# Shaping a minibinder against prefoldin subunit 2

The starting design is a 94-residue minibinder that lays a strand alongside a strand of its target, prefoldin subunit 2 from Pucciniales.

Target sequence: MATPRPSNQELVQTVRSLREEIRTLDAKASQLDRDLEEYGVVMDTLKKAEPDRKCFRLVGGVLVGRTVKEILPGLEQQRSNIDEVLKSLASHYQKKSVELQEYQQKWNIKITTAPS

Starting binder: GRLRVELSPEEQRPLRAEFELIVRYRGGGVRSSPRRVDTAEEFAEIIARHIERARGGIFVVPPPEEDEEEEEEAAELMRRILERVLEAARRAAQ

In silico complex, binder last:
């Protein structure tokens, strides 16, 4: 069963679309990696303080007065949530990268940087 | 604009305090710095300046005081000032 080769316009459009999806996934993953690093710095700083020290946190426009030991578990949960999203993004990124590779191989498309 | 915060007469008490300020910024990054203030107005100004640049993760950790009553009094004044700054920020966003 042979399918006819798509037009050059269709080939360019599909490659561009796949590349844009991959670029978007990569950008989001990079932002979340920076968020993980930021939470790490916050948590490391708070861990140096005595657990019963008073700590004020501004969250979503609301002031919360807690101790260091009460704040740290919530921050750790947020890091864990970000890690889960990153794992999902990595899977999606790999899937789309393979899809692009297979499309380029199927239609014998030369791998290039984005044209001007 | 710059966020302006009005303190009540009861909030304009002396506040000589040292604290750790941890801010997550809108443009990215996190910064932790020790801060020192000699007045309630200085504390309010520092927080107001950073709240405009922050994406909501501001942490203020007062230092321990030798006198537990003095620690509690300073922390309570800081809490009241923080609430005032937050109220002002909410009004400015509406």

In the binder's third strand, I58 and V60 form backbone hydrogen bonds with target L58 and F56. Its first two strands face the target helix bearing D35, E38, V42 and T45, while its second helix covers target F56, L58 and L63.

All structures and binding outcomes here are computed, and none has been measured. Each trial mutates the binder and is compared with the reference, the best design up to that point.

## The paired strands and their flanks

Trial 1 combines G56F and R79A, and the predicted effect is negative. The new phenylalanine on the third strand only grazes target R57 and V59, adding bulk with little packing. The alanine in the second helix still meets target F56, but binder R55 loses its salt bridge to target E38. Neither mutation is kept.

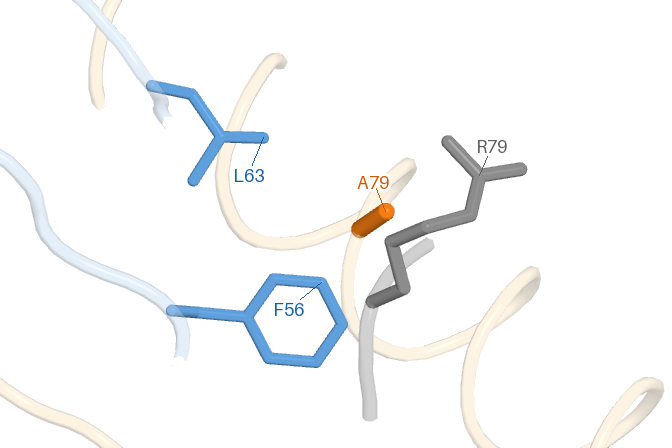
Binder mutation R79A beside target F56 and L63, with the old side chain in gray, the new one in orange and target residues in blue. Only one of the repeated predictions is pictured each time, with dashes for its possible hydrogen bonds; the text goes by what most predictions agree on, which may be fewer bonds.

Trial 2, with P62G and P64L in the loop after the third strand, comes out ahead in the prediction. Glycine gives up proline's contacts with target R53, K54 and F56 but forms a backbone hydrogen bond with K54. Unlike proline, it has an amide hydrogen, which may let the strand pairing extend. Leucine keeps the packing against target R53. Although binder R55 loses its salt bridges, this becomes the reference.

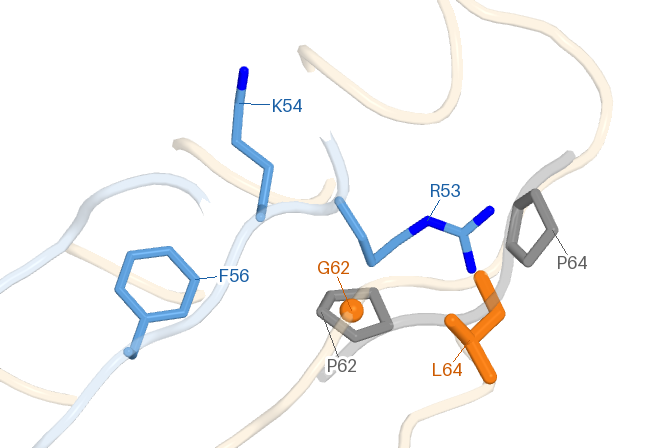
P62G and P64L beside target R53, K54 and F56.

Trial 3 brings V30R, L82V and L86W, for a large predicted loss. No reliable pose emerges. Binder V30 had rested on target E38 and V41, and the two helical leucines had covered the hydrophobic patch around target L58 and L63. Shrinking one leucine while enlarging the other may spoil that fit, though the arginine could also be responsible.

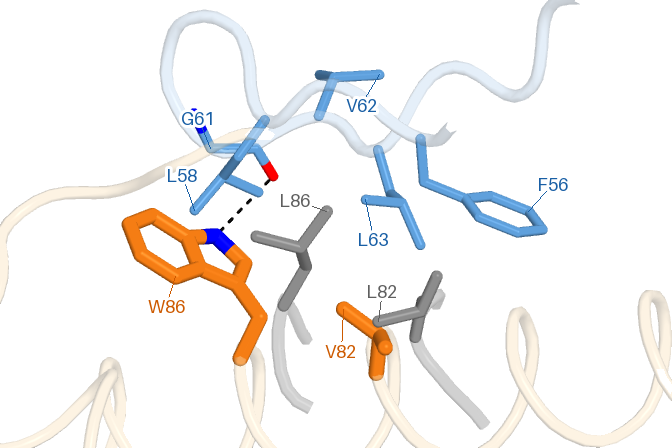
L86W and L82V with target F56, L58, G61, V62 and L63.

In trial 4, P34R, E65D and E71L are predicted to be harmless, with no clear gain. Position 34 on the second strand makes no lasting contact in either form, and the new loop residues merely brush target R53. The reference stands.

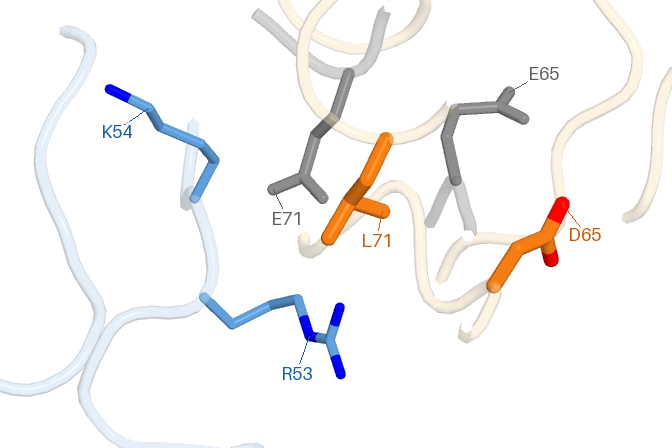
E71L and E65D near target R53 and K54.

Trial 5 pairs F59Q with G62E and falls far behind in the prediction. The model finds no dependable placement for the binder. Its F59 had nestled among target V42, C55, R57 and L75, a largely nonpolar site that probably suits glutamine poorly. Glutamate may also disturb the loop where glycine bonded to target K54.

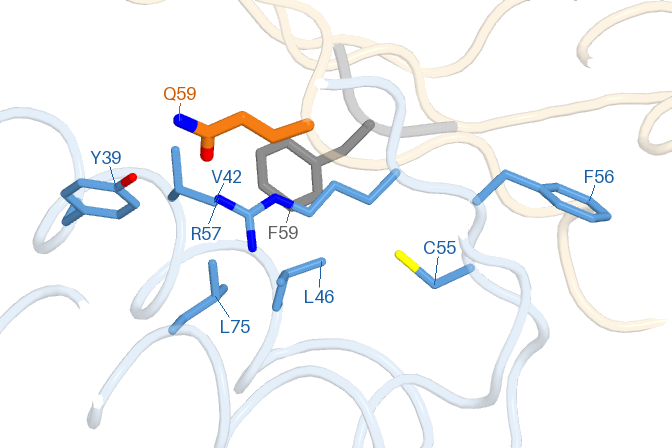
F59Q laid onto the earlier pose, among target Y39, V42, L46, C55, F56, R57 and L75.

Trial 6 introduces G57L and E65D, a predicted gain. Where glycine hardly reached the target, leucine packs against target L58 and takes over the backbone hydrogen bond from binder I58, suggesting that the strand pairing slides. Binder R55 regains salt bridges to target D35 and E38. Since D65 has no stable contact and was part of a neutral trial, leucine is the likelier cause. Both mutations enter the reference.

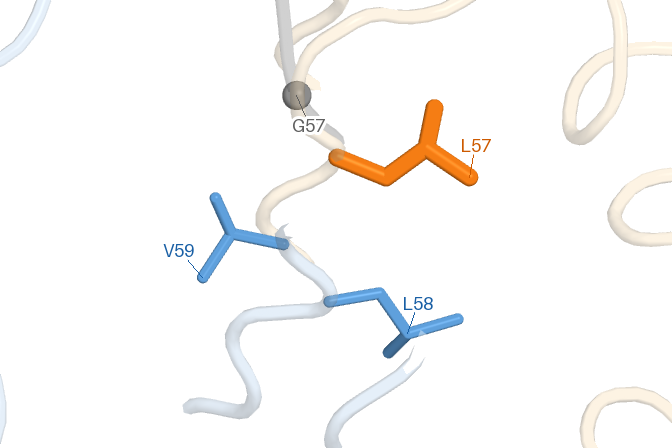
G57L beside target L58 and V59.

## The target's helical face and strand edge

For trial 7, with E20F, P34R and G56E, the predicted effect is positive. On the first strand, phenylalanine replaces a glutamate that had no lasting contact and covers target V42, T45 and L46, a mostly nonpolar surface. E56 forms a salt bridge with target R57 and packs against V59, while R34 only skims target T45.

The pose shifts, and binder R24 leaves target E38 and Y39 for Q78. The new packing and charge pairing are both plausible contributors. All three mutations are carried forward, in a reference where binder F59 pairs with target F56, and binder V61 with target K54.

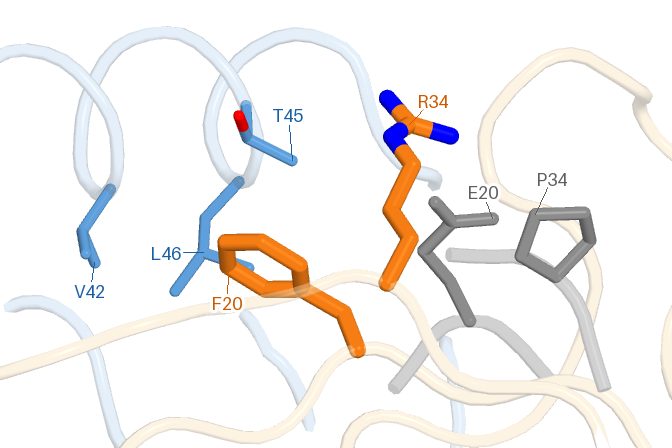
E20F and P34R with target V42, T45 and L46.

Trial 8 tests F59W, V60P and E68M, which together are predicted to be very harmful. Tryptophan preserves the backbone bond and packing with target F56, and position 68 stays peripheral. Proline keeps valine's contact with target C55 but loses L46, as does binder F20. Proline is a poor strand residue, making it the leading suspect.

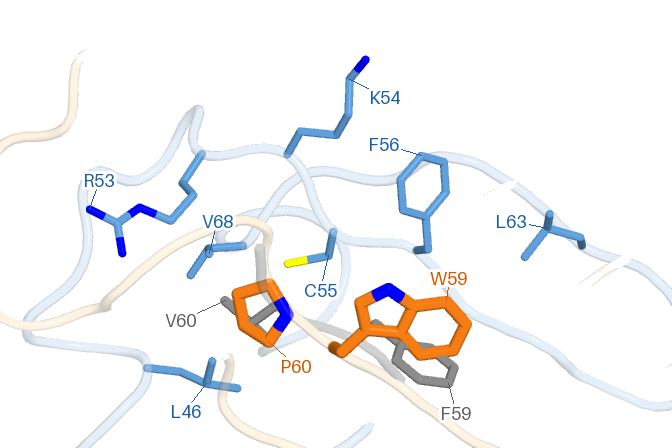
V60P and F59W among target L46, R53, K54, C55, F56, L63 and V68.

With E56D, L57W and E83L, trial 9 gives a large predicted loss. The shorter aspartate makes no salt bridge to target R57, and tryptophan trades leucine's bond and packing with target L58 for contact with V59. The pose shifts, pulling binder F20 off target V42 and L46. New packing by L83 on target L63 apparently cannot compensate.

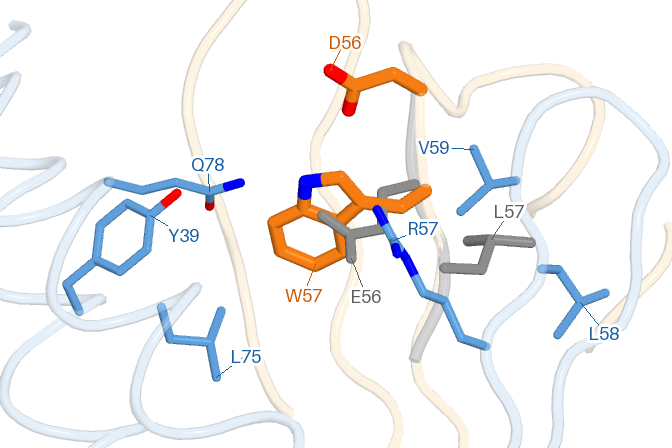
L57W and E56D with target Y39, R57, L58, V59, L75 and Q78.

## The second helix and the sheet

Trial 10 makes E66D and R79Y and comes out level in the prediction. Loop position 66 has no stable contact either way. Tyrosine keeps arginine's packing on target F56 and adds L63, but the broader contact brings no evident benefit, and the reference is unchanged.

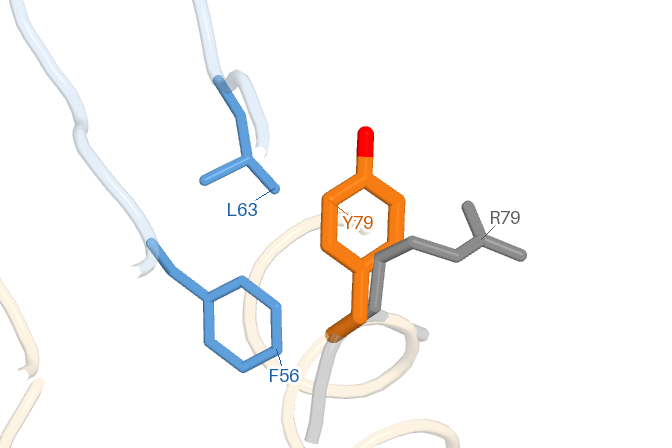
R79Y beside target F56 and L63.

The predicted effect of trial 11, R24N with L82K, is strongly negative. Asparagine hydrogen-bonds to target Y39 instead of Q78. Lysine scarcely meets target L63, where leucine had packed on both F56 and L63, and binder V61 loses its backbone bond to target K54. A charge probably suits this hydrophobic patch badly, though the two effects cannot be separated.

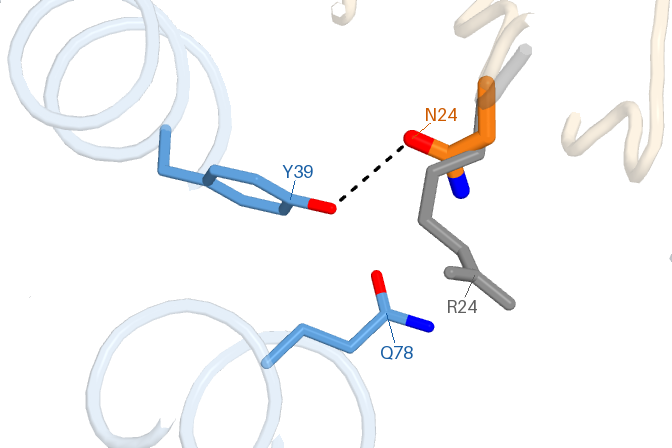
R24N with target Y39 and Q78.

Trial 12, combining V60F and R90L, comes out behind in the prediction. Phenylalanine reaches beyond target L46 and C55 to K54, V68 and I71, yet binder F20 loses part of its packing and binder V61 its backbone bond to K54. The larger ring may crowd its neighbours. Leucine also cannot supply arginine's hydrogen bond to the backbone of target G61.

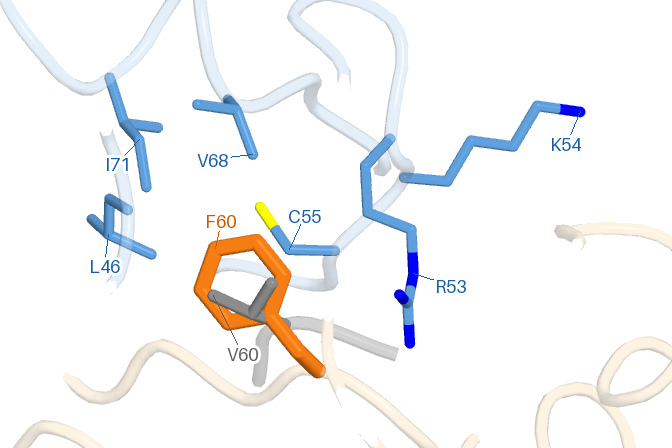
V60F among target L46, R53, K54, C55, V68 and I71.

In trial 13, P63W and R79Y give neither a predicted gain nor a loss. The loop tryptophan exchanges proline's backbone bond to target R53 for packing on T45 and A49, and tyrosine again spans target F56 and L63. Both positions seem to tolerate an aromatic ring, but neither mutation is retained.

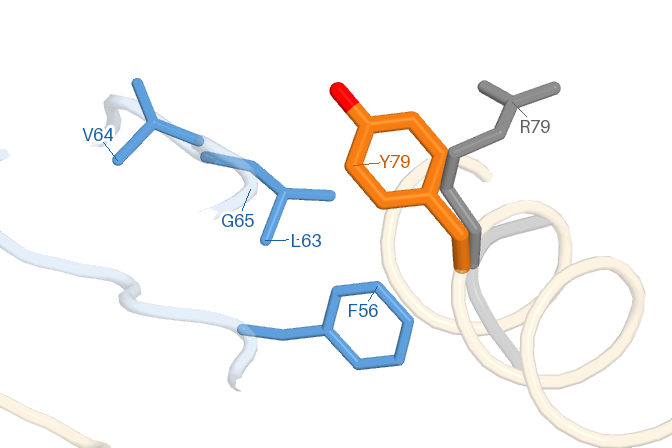
R79Y with target F56, L63, V64 and G65.

## The first two strands and nearby positions

Trial 14 joins V30E, R55I and A75E and is predicted to be very harmful. Valine had packed against target D35, E38 and Y39; glutamate instead hydrogen-bonds to Y39 and Q78, and binder S32 loses its backbone bond to E38. Repulsion from the acidic helix is one possible explanation. Position 55 remains marginal, while E75 gains packing on target K54.

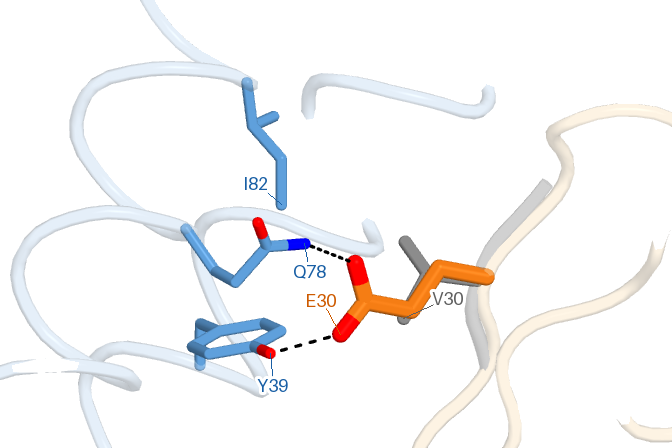
V30E with target Y39, Q78 and I82, the old binder laid onto the new pose.

Trial 15 carries F20V and E69Y, and the result is a predicted loss. Valine keeps none of the ring's packing on target V42, T45 and L46, presumably because it is too short. Tyrosine removes a negative charge near target E50 and rests on R53, which looks favorable but does not rescue the pair.

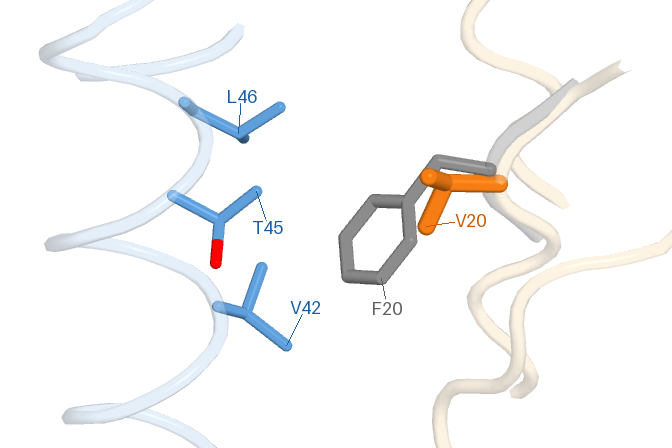
F20V with target V42, T45 and L46.

Trial 16, F20L with V30A, lands far behind in the prediction. Leucine only grazes target T45, although binder I22 now packs on T45 and L46. Alanine meets target E38 and V41 rather than D35 and Y39, and binder S32 loses its hydrogen bonds to E38. Shrinking both side chains seems to loosen the sheet's fit against the target helix.

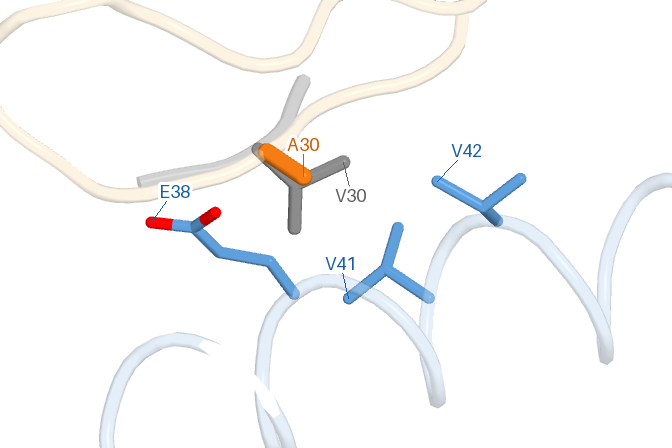
V30A with target E38, V41 and V42, the old binder laid onto the new pose.

## What the target asks of a binder

The best design is the one from trial 7, carrying E20F, P34R, G56E, G57L, P62G, P64L and E65D. It comes out far ahead of the start in the prediction, with a confidently modelled interface.

Final binder: GRLRVELSPEEQRPLRAEFFLIVRYRGGGVRSSRRRVDTAEEFAEIIARHIERARELIFVVGPLDEDEEEEEEAAELMRRILERVLEAARRAAQ

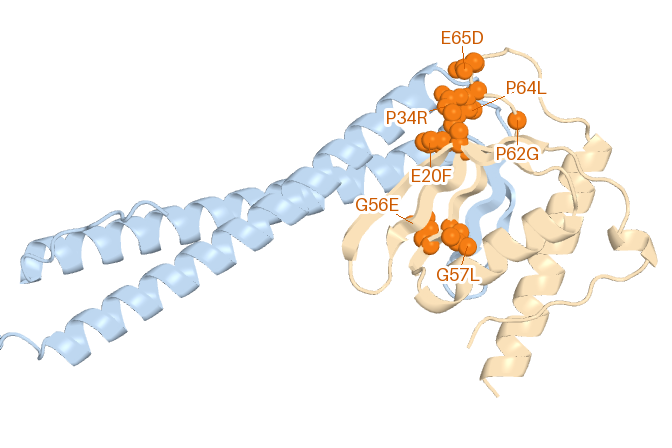
The final complex, with the target in pale blue, the binder in pale orange and side chains that differ from the start as orange spheres.

The predictions favor a binder strand paired through L57, F59 and V61 with target L58, F56 and K54, followed by glycine at 62. Binder position 56 appears to need glutamate's reach to target R57, and position 60 a compact valine against target L46 and C55. On the target helix, they favor binder F20 over V42, T45 and L46, with V30 and S32 beside E38 and R24 reaching target Q78. On the other flank, binder L82 and L86 cover target F56, L58 and L63, and binder R90 bonds to target G61.

Because the mutations came in groups, individual preferences remain inferences. The predictions argue against smaller side chains at binder position 20, charge or alanine at 30, charge at 82, proline at 60 and extra bulk at 57, 60 or 86. Additional contacts at the periphery bring little, and those that come at the expense of strand pairing or helix packing tend to accompany predicted losses.